A nanobody against a Marinobacter DUF4376 domain-containing protein

The starting design was a 117-residue nanobody that sat against helices and loops of a DUF4376 domain-containing protein from Marinobacter. Both the complexes and the binding outcomes described here were computed, with nothing measured.

Target sequence: MKRSLQLNPDNRPATWAQIRERRDAHETAPIATAFGTFDCDPRSDARMAGSIELFDSLPTLQEGKLIWKRADNSFIQLTKAELEQVYAEVKTNRAARGAILHVKAEQFRQMSPAPTPAQLADLSFWLEE

Starting nanobody: QVQLVESGGGLVQAGDSLRLSCAASGRTKYIQFMGWFRQAPGKERERVASITLIGGTIDYADSVKGRFTISRDNAKRTLYLQMNTLKPEDTAVYYCAAIGLLPRTYWGQGTQVTVSS

Computed backbone of the complex, before any changes:
Amino acid sequence: MKRSLQLNPDNRPATWAQIRERRDAHETAPIATAFGTFDCDPRSDARMAGSIELFDSLPTLQEGKLIWKRADNSFIQLTKAELEQVYAEVKTNRAARGAILHVKAEQFRQMSPAPTPAQLADLSFWLEE
Amino acid sequence: QVQLVESGGGLVQAGDSLRLSCAASGRTKYIQFMGWFRQAPGKERERVASITLIGGTIDYADSVKGRFTISRDNAKRTLYLQMNTLKPEDTAVYYCAAIGLLPRTYWGQGTQVTVSS
């Protein structure tokens, strides 16, 4: 087996595989909400949904509030209603971002030259215009 | 990016009203949420009022319900906070915030509201 390619200059046009990979990574980037920024990967989503469903039974409640770690590693105490608000905002904004990212990936695929991996690494580049 | 500039703060007496404005400029296309937050000396920043731009859901902190009203104009570039029946405990720096699809919140520089008894 030959050694893998030595691929490093972020200034070459991205391949379709690189575009797809970055699209998928950005789709699960944290989501800002009125209560701060929260992780939204599938495991985090499942934990938030489960915590809402079983909120009143959770052994870690303190005075009706659940402690939650935000994406910047800070902690926040949330009532059930506040956690529901966070989850609603996370779902809505993740879906909106995902729709944009999938359209943009196809547009980048059609460009000549395609954007560089350095450009694609910046989520704000995907959300311009 | 997004620039937010608050105005309308000042020194007033208990019972008075003030209206705060927040002008948003820059790349505002994907803003999903705008709100007012406040921070009193020695306290953490707290949410006062907010509006989602999709669905138009409005939320208020319990301490301001019935006294404060959030709104925005037809151009959707200016956010307002009408603050009626002001109390000394409303004294704080008031910040406008905007949230888009990046994992960050945009903040204004704040406007001081001081309510004397």
């Amino acid at each position: 087996m030959k050694r893998s390619l030595q691929l490093n200059p972020d200034n070459r046009p991205a391949t379709w595989a690189q575009i797809r990979e970055r699209r998928d990574a950005h789709e699960t980037a944290p989501i800002a909400t009125a209560f701060g920024t929260f992780d939204c990967d599938p495991r985090s989503d499942a934990r938030m949904a489960g915590s809402i469903e079983l909120f009143d039974s959770l052994p870690t409640l303190q005075e009706g509030k659940l402690i939650w770690k935000r994406a910047d590693n800070s902690f926040i105490q949330l009532t059930k209603a506040e956690l529901e608000q966070v989850y609603a905002e996370v779902k809505t904004n993740r879906a909106a971002r995902g729709a944009i990212l999938h359209v943009k990936a196809e547009q980048f695929r059609q460009m000549s030259p395609a954007p560089t991996p350095a450009q694609l690494a910046d989520l704000s580049f995907w959300l311009e215009e | 990016q997004v620039q937010l500039v608050e105005s309308g703060g000042g020194l007033v007496q208990a019972g008075d009203s003030l209206r705060l404005s927040c002008a948003a400029s820059g790349r505002t296309k994907y803003i999903q949420f705008m709100g007012w937050f406040r921070q009193a000396p020695g306290k953490e920043r707290e949410r006062v009022a907010s509006i989602t731009l999709i669905g138009g859901t409005i939320d208020y902190a319990d301490s301001v319900k019935g006294r404060f009203t959030i709104s925005r104009d037809n151009a959707k570039r200016t956010l307002y906070l009408q603050m009626n029946t002001l109390k000394p405990e409303d004294t704080a720096v008031y910040y406008c915030a905007a949230i888009g699809l990046l994992p960050r919140t945009y903040w204004g520089q704040g406007t001081q509201v001081t309510v004397s008894s």

Numbering runs sequentially along each chain, without an antibody scheme. In the binder's CDR1, R27 and K29 met the target's terminal E128 and E129, Y30 lay against I100 and L127, Q32 against N93, and F33 against A34. In CDR3, I99 and P103 rested on a target loop, the former at A32 and T33, the latter at P30. Binder L101 lay along the helical N93, A96 and R97, with a backbone hydrogen bond to R97, while L102 covered target L123, S124 and L127. Each variant was made from the best design so far, the working design, and compared with it.

The first replacement, Y30V in CDR1, was a large predicted setback. The tyrosine had rested on target I100 and L127, and with valine the nanobody could no longer be placed reliably. A short, branched side chain probably could not span the hydrophobic surface that the ring had covered.

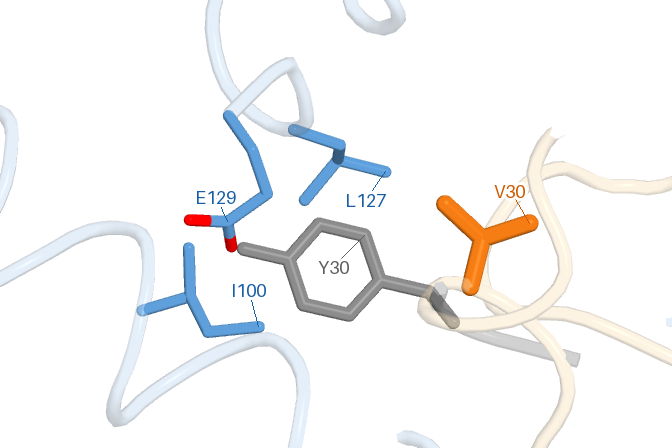
Y30V near target I100, L127 and E129, with the old side chain gray, the new one orange and target residues blue. Only one of the repeated predictions is pictured each time, with dashes for its possible hydrogen bonds; the text goes by what most predictions agree on, which may be fewer bonds.

By the model's reckoning, L102R in CDR3 made a far weaker binder. Leucine had covered target L123, S124 and L127, whereas the arginine variant found no dependable position. A long, charged side chain plausibly suited this mostly nonpolar patch poorly.

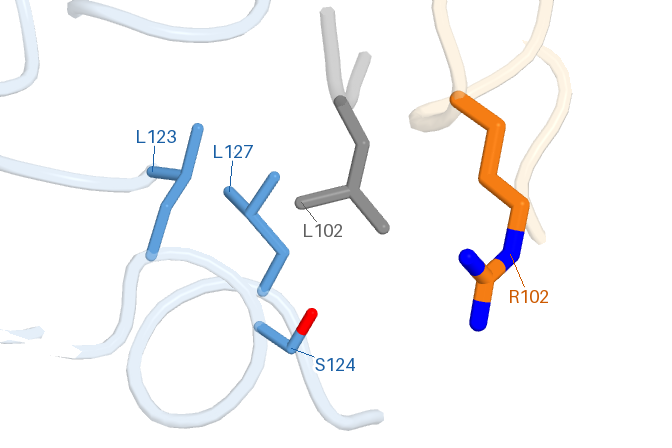
L102R beside target L123, S124 and L127.

With F33V in CDR1, the predicted grip on the target was tighter. Phenylalanine had touched target A34, while valine met E89 instead. The binder's framework residue R47 gained contact with A34 and F35 and a salt bridge to E82, although L101 lost its contact with A96 and its hydrogen bond to R97. Removing the ring may have let the framework settle closer to the target. This variant became the working design.

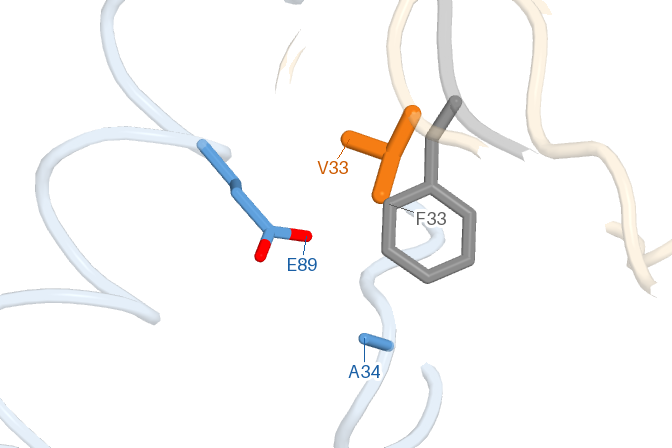
F33V with target A34 and E89.

Pairing T57V in CDR2 with I99Y in CDR3 brought a large predicted setback. Binder T57 had grazed target Q85, and valine made no lasting contact. Tyrosine kept the isoleucine's contacts with A32, T33 and A34, reached E89, and hydrogen-bonded to both E89 and the A34 backbone. Binder R27 gained a salt bridge to E128 and L101 recovered its hydrogen bond, but Y30 left target I100 and R47 lost A34 and E82. Those losses may have outweighed the new bonds, though neither replacement could be blamed separately.

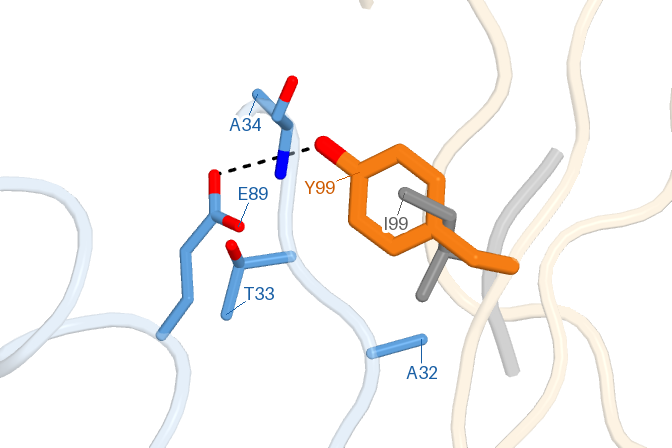
I99Y with target A32, T33, A34 and E89.

The model judged the I99L variant a far weaker binder. Isoleucine had fitted against target A32, T33 and A34, but leucine left the complex without a trustworthy arrangement. Since these side chains are isomers, shape appeared to matter here beyond simple hydrophobicity.

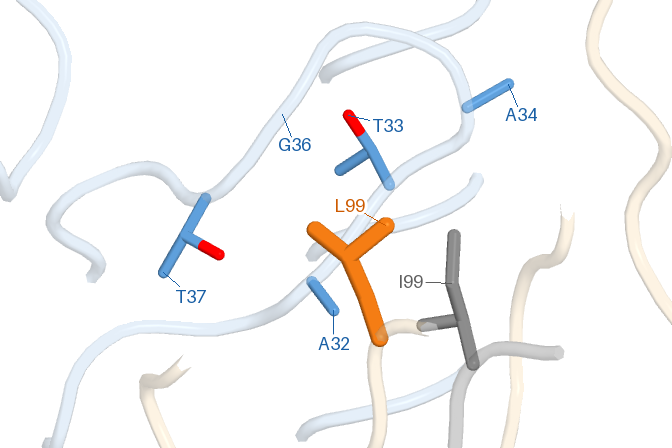
I99L near target A32, T33, A34, G36 and T37.

The computed grip was far looser with V33I and L102V together. Binder V33 had met target E89, and L102 had covered L123, S124 and L127; afterward, the binding position was uncertain. Added bulk at 33, shorter reach at 102, or both could have been responsible.

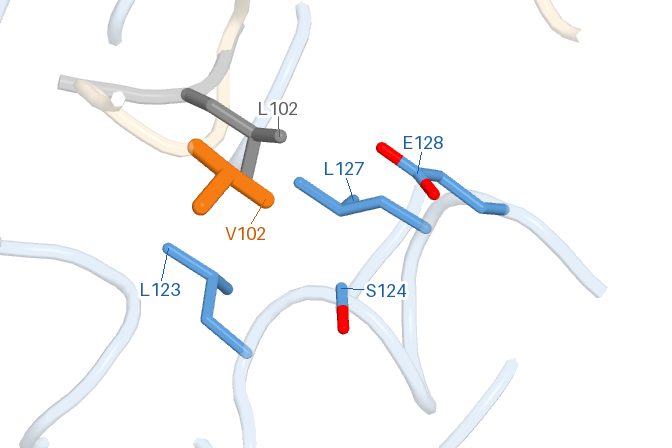
L102V near target L123, S124, L127 and E128.

For T57L combined with I99L, the prediction was a large setback. Leucine at binder position 57 only brushed target Q85 and A88, adding little to the threonine's faint contact. Leucine at 99 kept A32 and T33 but missed A34. The result was consistent with that of I99L alone and left the effect of T57L unclear.

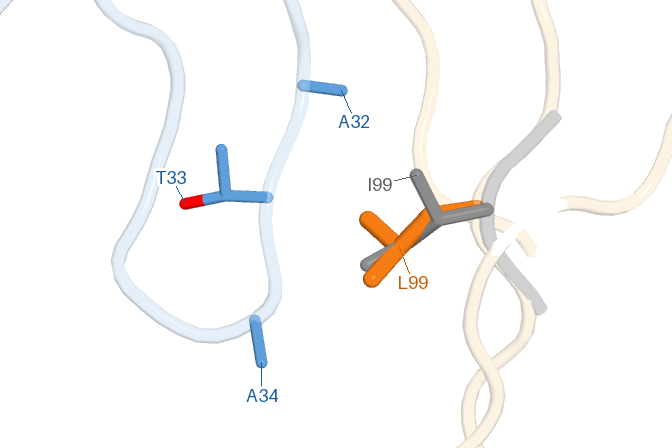
I99L against target A32 and T33, with A34 also shown.

As modeled, the I99F variant bound far more weakly. Phenylalanine met the same target A32, T33 and A34 as isoleucine, and binder L101 regained its hydrogen bond to R97. The contacts did not explain the decline.

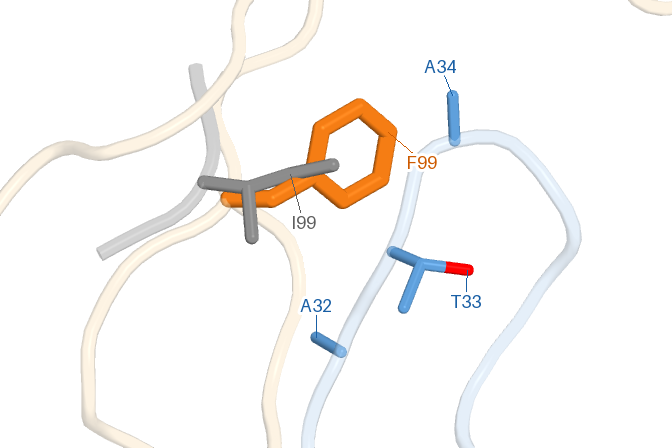
I99F against target A32, T33 and A34.

P103Y, in CDR3, greatly loosened the predicted grip. In the working design the proline touched target P30 and L123, and the tyrosine variant had no convincing placement. Proline restricts the backbone, so its replacement may have unsettled the loop as well as crowding the site with a large ring.

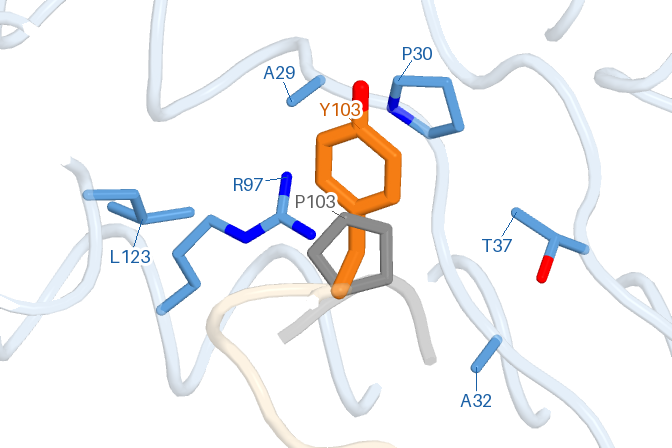
P103Y amid target A29, P30, A32, T37, R97 and L123.

The replacement V33S was a predicted improvement. Valine had pressed against target E89, which serine only grazed, and binder L101 recovered both its contact with A96 and its backbone hydrogen bond to R97. A small polar side chain probably sat more easily beside the glutamate and left CDR3 room to settle. The serine was carried forward.

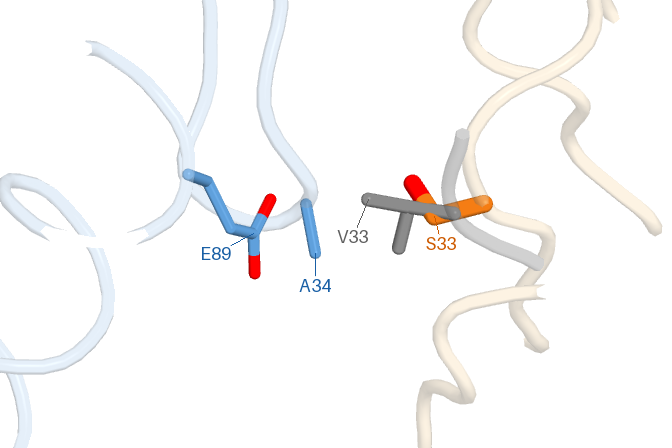
V33S near target A34 and E89.

By the model's estimate, T52M in CDR2 gave about as good a binder as the working design. Threonine had only skimmed target Q85, while the longer methionine lay against E89 and T92. Extra contact with these polar residues apparently brought little net benefit, and the threonine stayed.

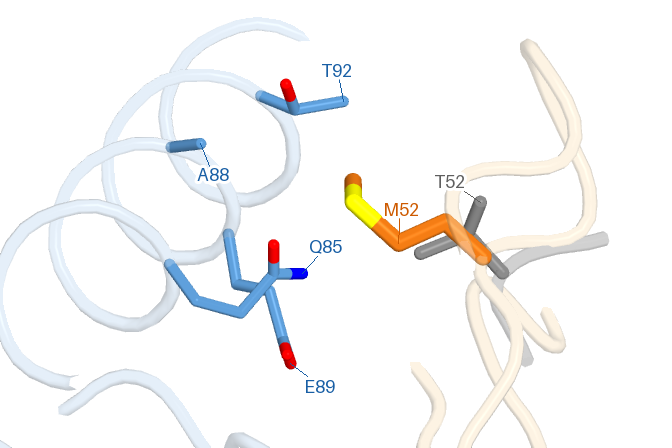
T52M with target Q85, A88, E89 and T92.

With I99F and L102T made together, the modeled grip was tighter. Phenylalanine retained target A32, T33 and A34, while threonine kept L123 and gave up the leucine's S124 and L127. In CDR2, binder T52 now met E89, and D59 met F35 despite coming close to the like-charged E82. Phenylalanine had fared badly alongside V33 and L102, so the smaller residues at those binder positions may have allowed the nanobody to accommodate the ring. Both replacements entered the working design.

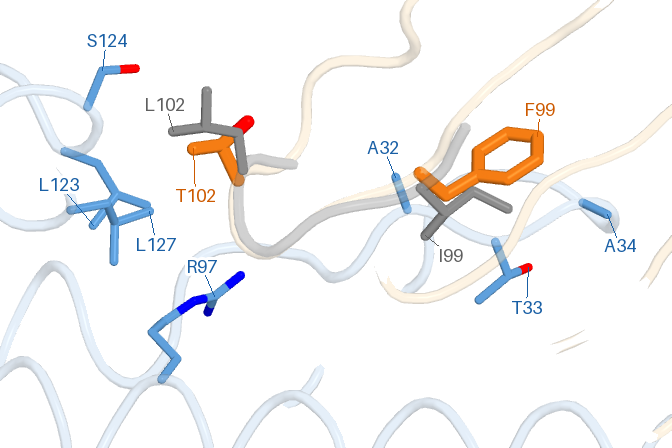
I99F and L102T with target A32, T33, A34, R97, L123, S124 and L127.

The prediction for G100D, in CDR3, was a large setback. Aspartate, like glycine, made only glancing contact with target A32 and N93. Binder Y30 gained a hydrogen bond to the L127 backbone, S33 gained one to E89, and I54 reached T92. However, R27 lost E128, salt bridge included, and K29 lost E129. A charged side chain in place of flexible glycine may have distorted CDR3 and shifted CDR1 away from the target's acidic tail.

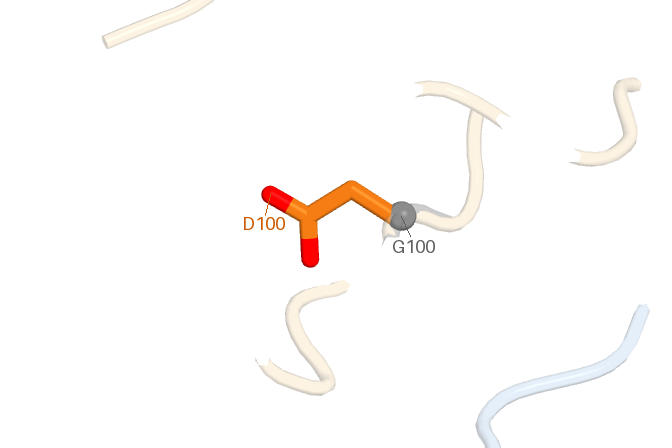
G100D, with no target residue close enough to be drawn.

Made in the working design that now carried F99 and T102, T52M yielded a weaker binder by the model's reckoning. Threonine already touched target E89, so methionine gained no new partner, although binder S33 formed a hydrogen bond to E89. The contacts gave no clear cause, but a previously neutral replacement had become costly in this setting.

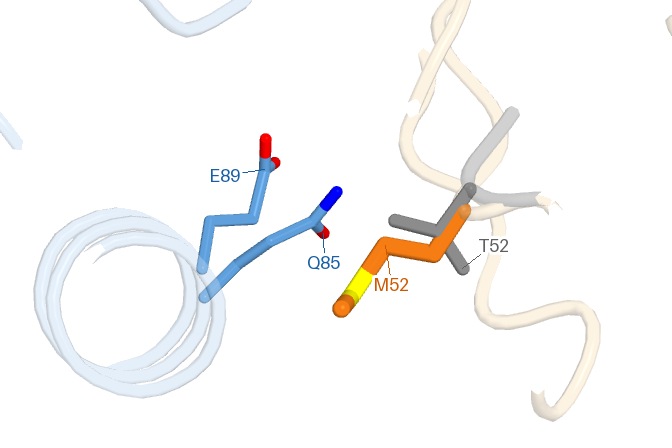
T52M near target Q85 and E89.

The reversion F99I loosened the predicted grip. Isoleucine touched target A32, T33 and A34 just as phenylalanine had, but the salt bridge from binder R27 to E128 disappeared. This variant isolated position 99 and showed that the ring was favored alongside S33 and T102, perhaps through its influence on how the whole nanobody sat.

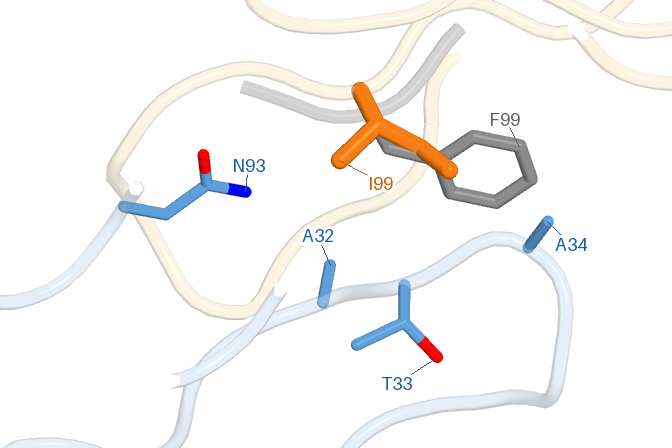
F99I with target A32, T33, A34 and N93.

T52M combined with G55D, both in CDR2, was a predicted setback. Methionine kept the threonine's contact with target E89, and neither glycine nor aspartate at 55 engaged the target consistently. New hydrogen bonds ran from binder Y30 to E129 and from S33 to E89. T52M alone had fared similarly, so no separate effect could be assigned to G55D.

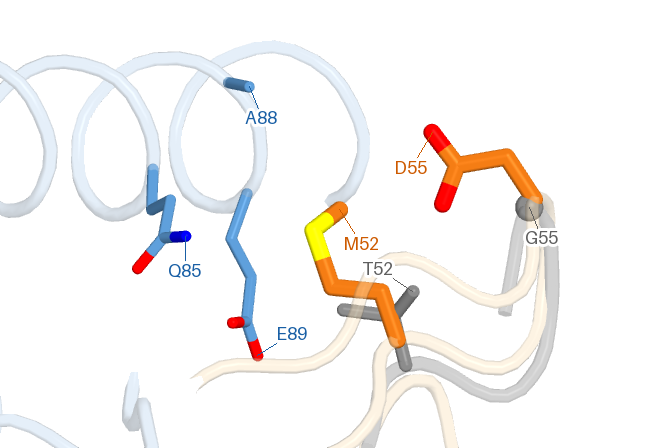
T52M and G55D with target Q85, A88 and E89.

The best design overall carried F33S, I99F and L102T relative to the start. It was predicted to bind far better than the starting nanobody, with a confidently modeled interface.

Final nanobody: QVQLVESGGGLVQAGDSLRLSCAASGRTKYIQSMGWFRQAPGKERERVASITLIGGTIDYADSVKGRFTISRDNAKRTLYLQMNTLKPEDTAVYYCAAFGLTPRTYWGQGTQVTVSS

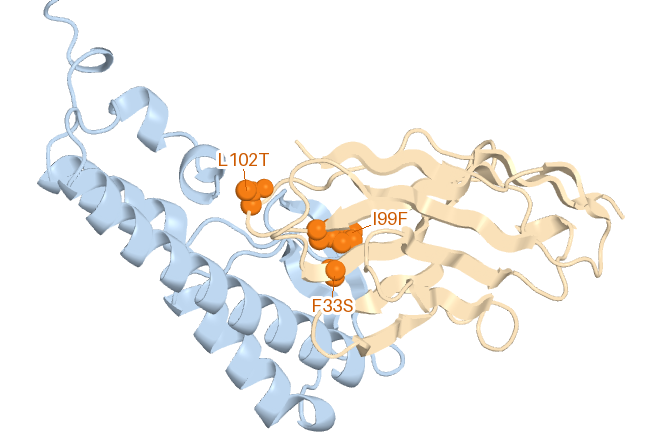
The final complex, with the target pale blue, the binder pale orange and the side chains that differ from the start as orange spheres.

For this target, the predictions favored a binder with an aromatic Y30 over target I100 and L127, and with basic R27 and K29 beside E128 and E129. Binder L101 lay along N93 and R97, hydrogen-bonding to the latter through its backbone, and P103 rested on A29 and P30. The framework took part too, with F37 on target A34 and R47 reaching A34, F35 and E82, while CDR2 threonines 52 and 57 met E89 and Q85. The favored combination was a small polar serine at binder position 33, phenylalanine at 99 against the target's A32 to A34 loop, and threonine at 102 against L123. These were best kept together, since the ring had been unfavorable alongside V33 and L102.

The predictions argued against bulk at binder position 33, valine at 30, leucine at 99, arginine at 102, and trading G100 for aspartate or P103 for tyrosine. Methionine at 52 was neutral at best. Added hydrogen bonds were no assurance of stronger predicted binding, especially when contacts in CDR1 or the framework were lost in exchange.